# Substitutions in a minibinder against the energy transducer TonB

The target was the energy transducer TonB from Massilia, modelled with this sequence: MFATTRFAAVLSATLLCLSATQAMAEDRPARLEVAGCEKPEFPTRWQDDGEGGTVTVAYLVDTDGKVVQSKVLESSGAVRVDRASVRAGARCKFEPGAKDGQAALAWAKVKYAWVVE

The starting binder, of 76 residues, was: SELRFRIVPNADGSKYDVYAEDGDDHVVPDMEADSPMDAYRKLAELYPEEVEKGRITVFQYDENGNRVGRLAIEVQ

Structure prediction before any mutation:
């Protein structure tokens, strides 16, 4: 008869050292989801006028993935081609950008090559 | 490697049928499209990685079998 009492309550088990693996979230731009274009706007009749070209468009994308502004970064040299390109992406869904690990207002870039042959 | 598709007007000219280009034998489900951009959108559902990498080109043909245009999109 008699027990040793070891009341060593290791109460400082807060040293769980939980997963020190922290995800490194980098800022990233928004990005077009091509499959997310609902009824994409058709280009103008670029084939009928022999107009084609390469256009780079920047879209400002909100945290819901919707375009709130657009800007032609590199023009094709033809206004109708540039405008058709802007419209082609304006109704699309985008993946939002991120800042400090959270979805944020951010720019996306899309390059369209409309080649007439 | 690039995936190339062609679109050809259907019998009444109201839409386009979508096929593989160049004999690569990648299977394309029976599908229609309203335009080169619409075809591109539908192909993005089937080939999301290739679209993301800018590896899809859609060639447009007329009713006589002539190539009249192409569309490629680079997402950045």

All structures and changes in binding described here were computational predictions, and none was measured in the laboratory.

Round 1. With the binder substitutions R70V and L71I, predicted binding was far weaker, and the starting design remained the incumbent. In the binder's fifth strand, R70 had paired backbones with target V115 and formed a salt bridge with target E117, while L71 lay against target W114. The variant could not be placed reliably on the target, so neither its contacts nor each substitution's share of the loss could be established.

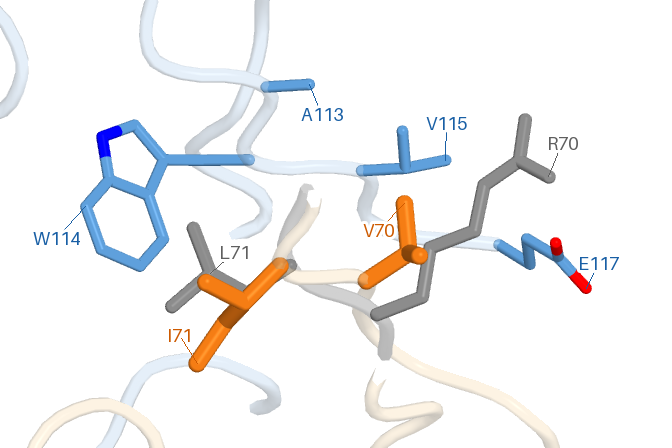
R70V and L71I near target W114, V115 and E117, with old side chains in gray, new ones in orange and target residues in blue. Here and below, any dashes link polar atoms that lie close in one sampled model; a bond that most other predictions lack is treated as absent in the text.

Round 2. S35D and R41I strengthened predicted binding and were carried forward. Binder loop residue D35 kept the serine's contact with target F42 and added a salt bridge to target K39, which binder D34 and D38 now also touched. In the first helix, I41 still met target C37 but gave up the arginine's hydrogen bond there and its contact with target A35. A more negative binder surface plausibly suited the nearby target lysine.

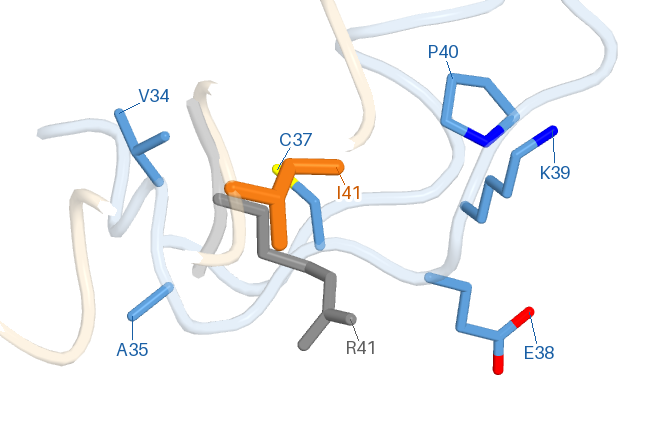
R41I beside target A35, C37, K39 and P40.

Round 3. The design carrying E45K and R70H was predicted to bind more tightly and became the incumbent. In the binder's first helix, K45 rested against target A35, which the glutamate had only grazed. Binder H70 preserved the backbone pairing and packing with target V115 without the salt bridge to E117. That bridge was therefore dispensable in this combination.

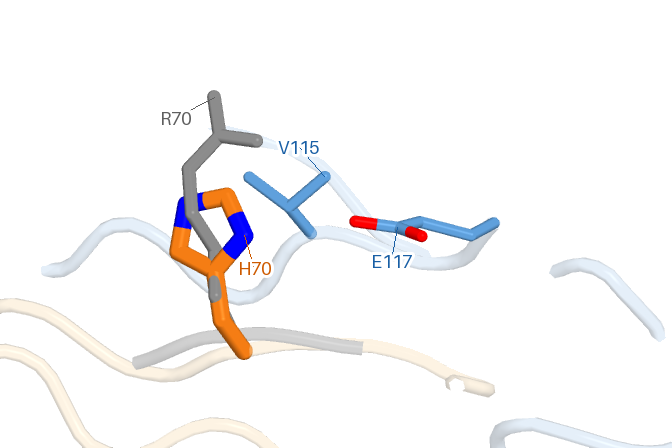
R70H beside target V115 and E117.

Round 4. D35A, A44M, E52D and I73V made predicted binding much weaker and were discarded. Binder A35 could not form the salt bridge to target K39, and binder D34 and D38 also left that lysine. Binder M44 retained target V34 but lost target A35, while binder Y40 disengaged from V34. Binder D52 formed a salt bridge with target R31, and V73 still touched target Y112. The losses around target K39 and V34 offered a possible explanation.

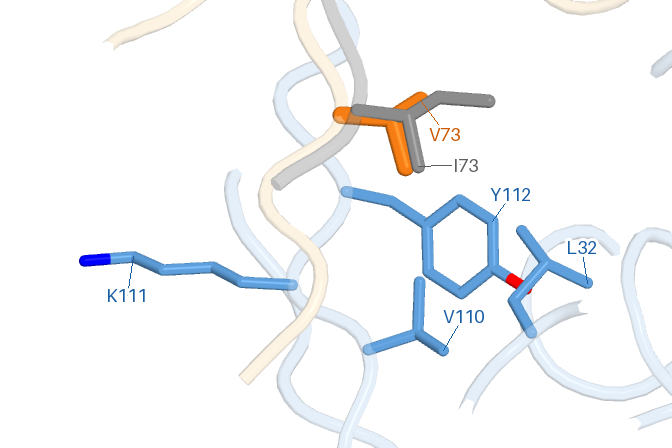
I73V near target L32, V110 and Y112.

Round 5. E74Q left predicted binding essentially unchanged and was not retained. Both residues at this position in the binder's fifth strand formed a backbone hydrogen bond with target K111, an interaction that needs no side-chain charge.

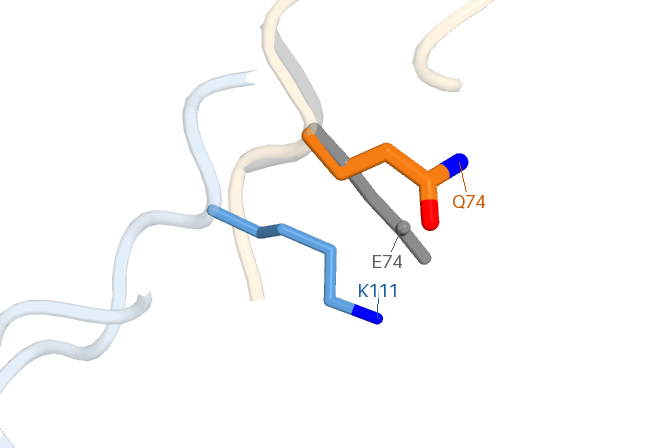
E74Q opposite target K111.

Round 6. Predicted binding was far weaker with A20D, D35S, I41R and H70R, and the incumbent stood. No dependable model of the complex emerged. The last three substitutions restored starting residues at positions that had contacted target K39, F42, C37 and V115. A20, in the binder's second strand, had no consistent target contact. An aspartate there may have disturbed the binder's fold, but it was not tested alone.

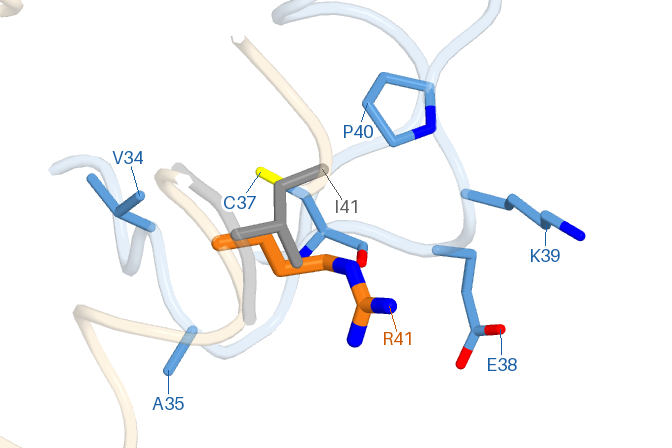
I41R near target A35, C37, K39 and P40.

Round 7. D38E and A72K gave about the same predicted binding, and neither was kept. Binder E38, in the first helix, touched target K39 as the aspartate had, and binder K72 maintained the strand pairing with target A113. Binder E74 gained packing against target K111, while Y40 lost target V34. Preserving the acid and the backbone bond may have made the pair tolerable.

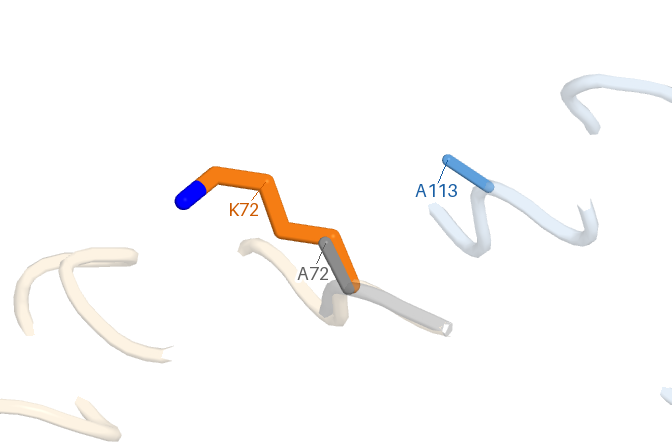
A72K opposite target A113.

Round 8. V51A and G69A produced stronger predicted binding and entered the incumbent. In the binder's second helix, the smaller A51 only brushed target V34, while A69 in the fifth strand made marginal contacts, much like the glycine. Elsewhere, binder M37 gained target Y112 and binder A44 lost target A35. These contacts did not clearly explain the gain, although replacing a flexible glycine might have steadied the strand.

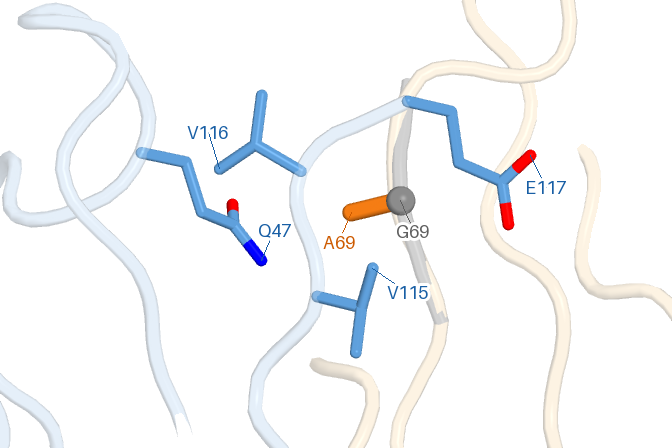
G69A near target Q47, V115, V116 and E117.

Round 9. The Q60N and V75L variant was predicted to bind more weakly and was set aside. N60, in the binder's fourth strand, kept the hydrogen bond to target Q47. Near the binder's C terminus, L75 stayed against target L32 but exchanged R31 for V110, and binder M37 lost target Y112. The larger leucine may have shifted the fit, though its effect was not isolated.

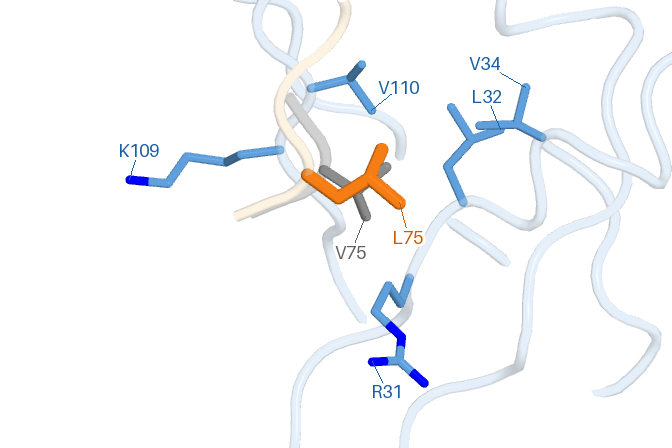
V75L among target R31, L32 and V110.

Round 10. E52Q alone strengthened predicted binding and was adopted. In the binder's second helix, E52 had made a salt bridge and a backbone hydrogen bond with target R31. Q52 instead hydrogen-bonded to the backbone of target L32 and V34, and binder A51 settled against V34. Unlike a carboxylate, an amide can both donate and accept hydrogen bonds, which probably suited the exposed backbone of this target loop.

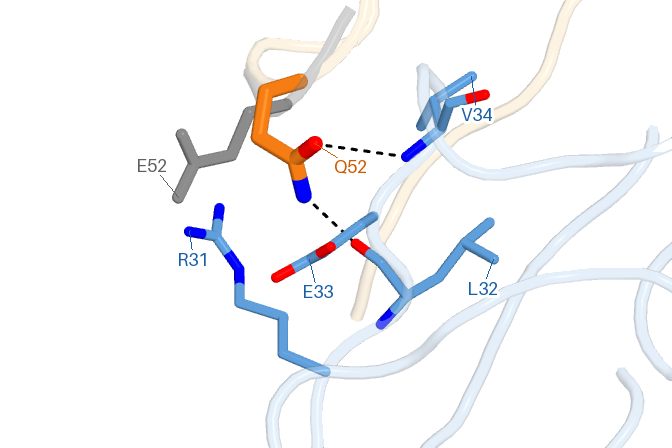
E52Q beside target R31, L32, E33 and V34.

Round 11. K45E and Q52E weakened predicted binding, leaving the incumbent in place. Binder E45 still touched target A35 but lacked the lysine's hydrogen bond to the backbone of target C37. Binder E52 traded its bonds to target L32 and V34 for the earlier pairing with R31, and binder A51 lost its packing on V34. The result agreed with round 10, while the separate cost of K45E remained unknown.

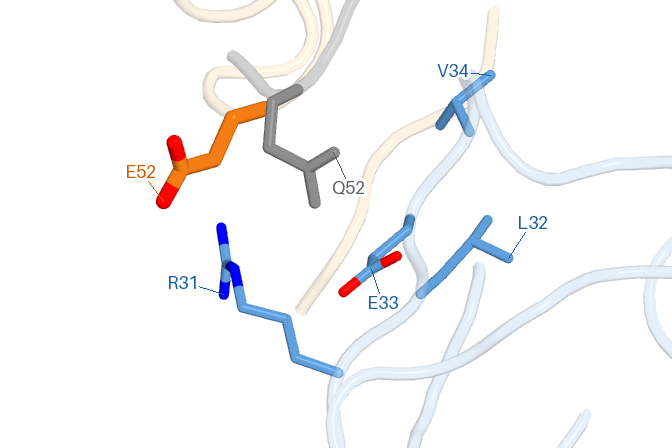
Q52E beside target R31, L32 and V34.

Round 12. With P48L, Q52D, A69Y and V75Y, the binder was predicted to bind more weakly, and none was retained. Binder L48, like the proline, scarcely reached target A35. Binder Y69 extended the alanine's contact with target W46 to Q47, E51 and V116, and binder Y75 added target V110. However, D52 paired with target R31 in place of the glutamine's bonds to the loop backbone, a loss that may have outweighed the extra aromatic packing.

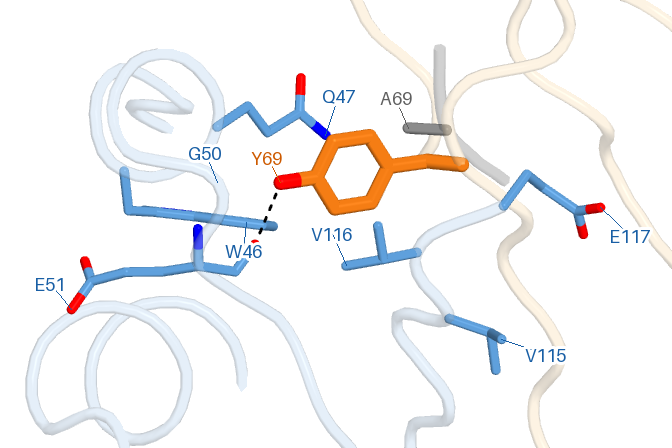
A69Y among target W46, Q47, E51 and V116.

Round 13. P36I, D38A, Q60R and A69E had little net effect on predicted binding and were not carried forward. In the binder's first helix, position 36 switched from target F42 to W114, and A38 lost target K39. Binder R60 gave up the hydrogen bond to target Q47, while position 69 moved from target W46 to Q47. Binder D35 gained a bond to the backbone of target T44. Gains and losses may have cancelled.

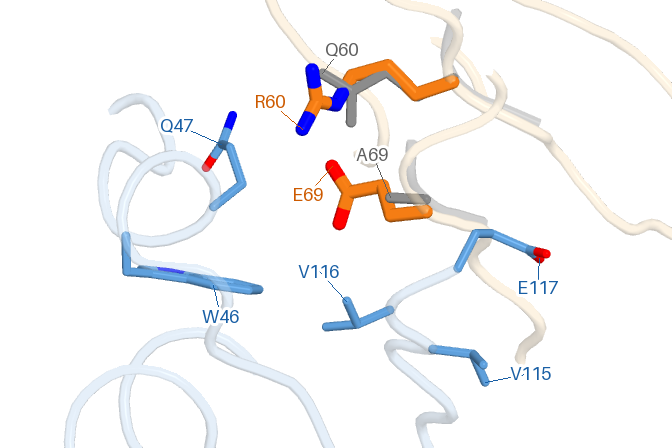
A69E and Q60R near target W46 and Q47.

Round 14. Predicted binding was about the same with D35F and Y40L, so the incumbent stayed. Binder F35 replaced the salt bridge with packing against target K39 and P40 while still touching F42. In the first helix, L40 lost the tyrosine's contact with target V34, which binder I73 now reached. New nonpolar contacts may have compensated for the lost interactions.

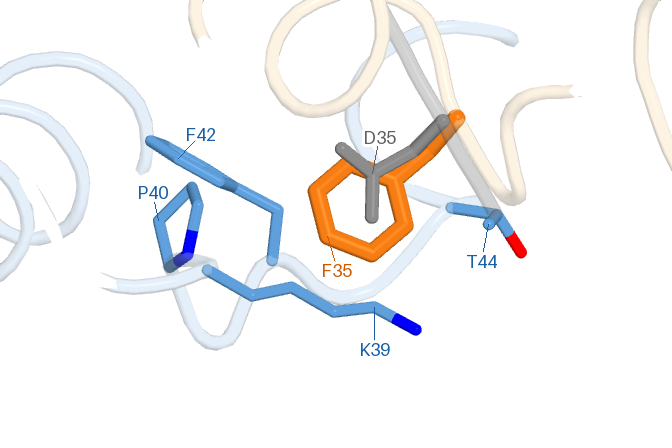
D35F near target K39, P40 and F42.

Round 15. The variant with Y19K, V28L, P36L and A72T was predicted to bind more tightly, and all four were kept. Binder positions 19 and 28 had no persistent target contact before or after, and T72 preserved the backbone bond to target A113. Binder L36 lay against target W114, whereas the proline had met F42. Binder D35 shifted to target P43 and T44, and Q60 lost its bond to target Q47. Leucine against tryptophan may have helped, but a similar rearrangement with isoleucine in round 13 had brought no net gain.

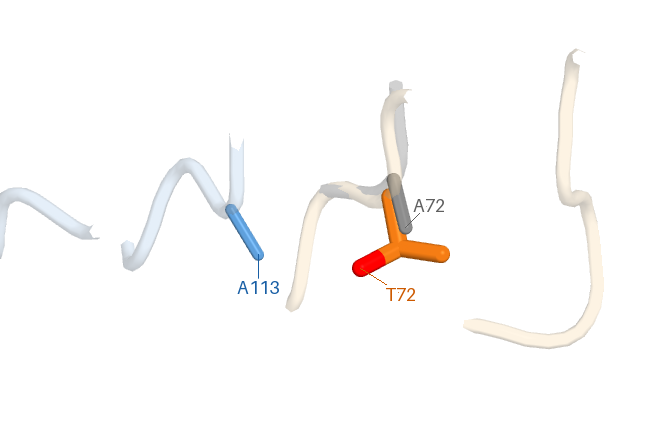
A72T opposite target A113.

Round 16. D35S and K45E gave weaker predicted binding and were dropped. Binder S35 still touched target P43 but lost the aspartate's hydrogen bonds to T44. Binder E45 lost the lysine's bonds to the backbone of target A35 and C37, presumably because a carboxylate cannot donate to carbonyl oxygens. Either loss could have contributed.

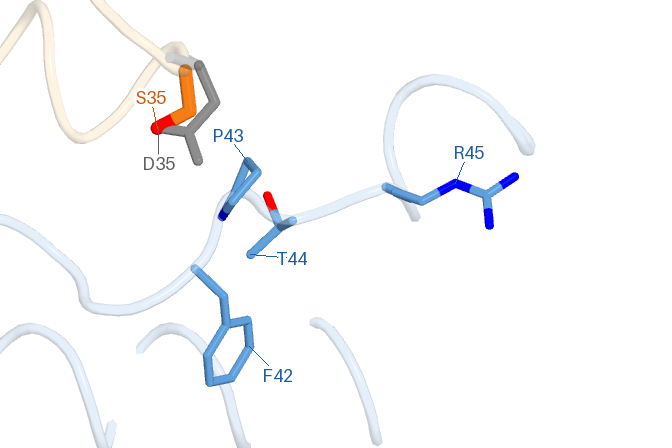
D35S near target F42, P43, T44 and R45.

Round 17. G13D, K45N, Q52D and H70I weakened predicted binding greatly and were rejected. Binder loop position 13 lost a glancing contact with target R45. The shorter binder N45 bonded to the backbone of target A35 but not C37, and D52 again engaged target R31 instead of L32 and V34. Binder I70 kept target V115 but lost a hydrogen bond to E117, which formed a salt bridge with binder R67. Reduced bonding to the target's loop backbone was a likely contributor.

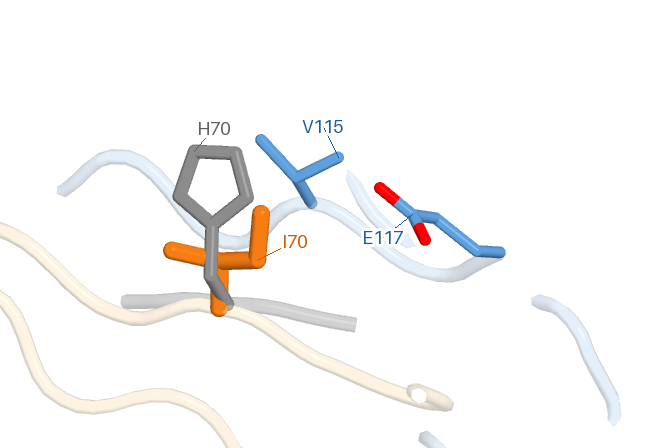
H70I beside target V115 and E117.

Round 18. Predicted binding was weaker with T72V and V75R, and the incumbent was retained. Binder V72 preserved the pairing with target A113. Binder R75 gained a salt bridge to target E95 and a hydrogen bond to the backbone of L32, but placed its positive charge close to target R31. Repulsion or crowding may have outweighed the new bonds.

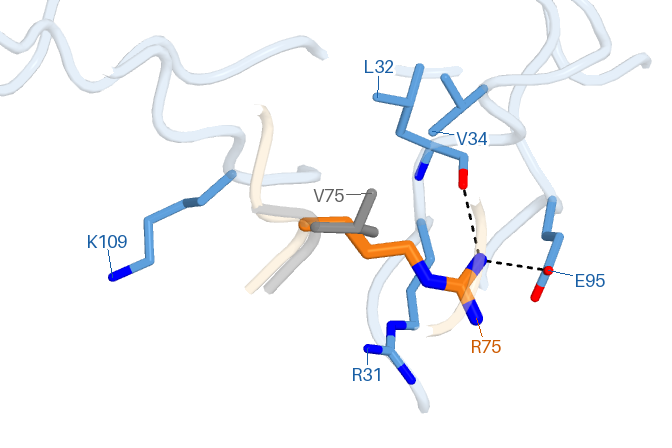
V75R among target R31, L32 and E95.

The best design was that of round 15, which was predicted to bind far more tightly than the starting binder. It carried Y19K, V28L, S35D, P36L, R41I, E45K, V51A, E52Q, G69A, R70H and A72T, giving this sequence: SELRFRIVPNADGSKYDVKAEDGDDHVLPDMEADDLMDAYIKLAKLYPEEAQKGRITVFQYDENGNRVAHLTIEVQ

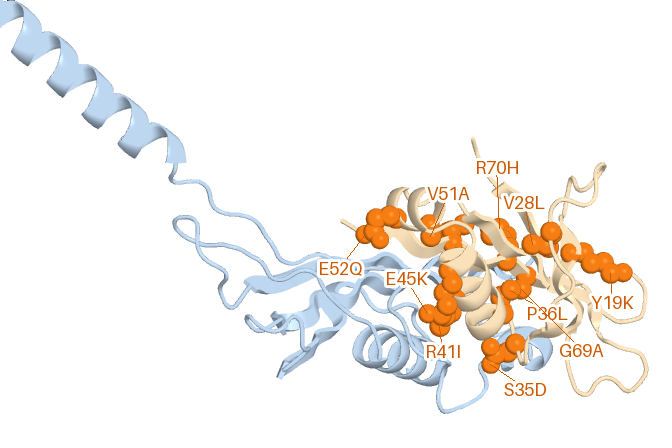
The final complex, with the target in pale blue, the binder in pale orange and side chains that differ from the start as orange spheres.

Overall, the predictions favored a binder whose residues 68 to 76 paired backbones with target K109 to E117. Along this strand, binder L71 and I73 supplied aliphatic packing against target W114 and Y112, while positions 72 and 74 tolerated different side chains. A compact valine appeared to suit position 75, beside target R31 and L32. Leucine, tyrosine and arginine there each accompanied weaker predicted binding, although always with other substitutions.

The predictions also favored side chains that hydrogen-bonded to the backbone of the target's long loop. Glutamine at binder position 52 was the best-supported choice, having improved on glutamate in isolation. Binder K45 reached target A35 and C37, and binder D35 reached target T44, though phenylalanine had been tolerated at 35 in an earlier background. Around these bonds, hydrophobic binder L36, M37 and I41 covered target W114, Y112, P40 and C37, while binder Y40, A44 and A51 surrounded target V34. The modelled results argued against acids at binder position 52 and, less directly, against glutamate or asparagine at 45 and alanine or serine at 35. Added bulk or an extra salt bridge did not reliably strengthen predicted binding.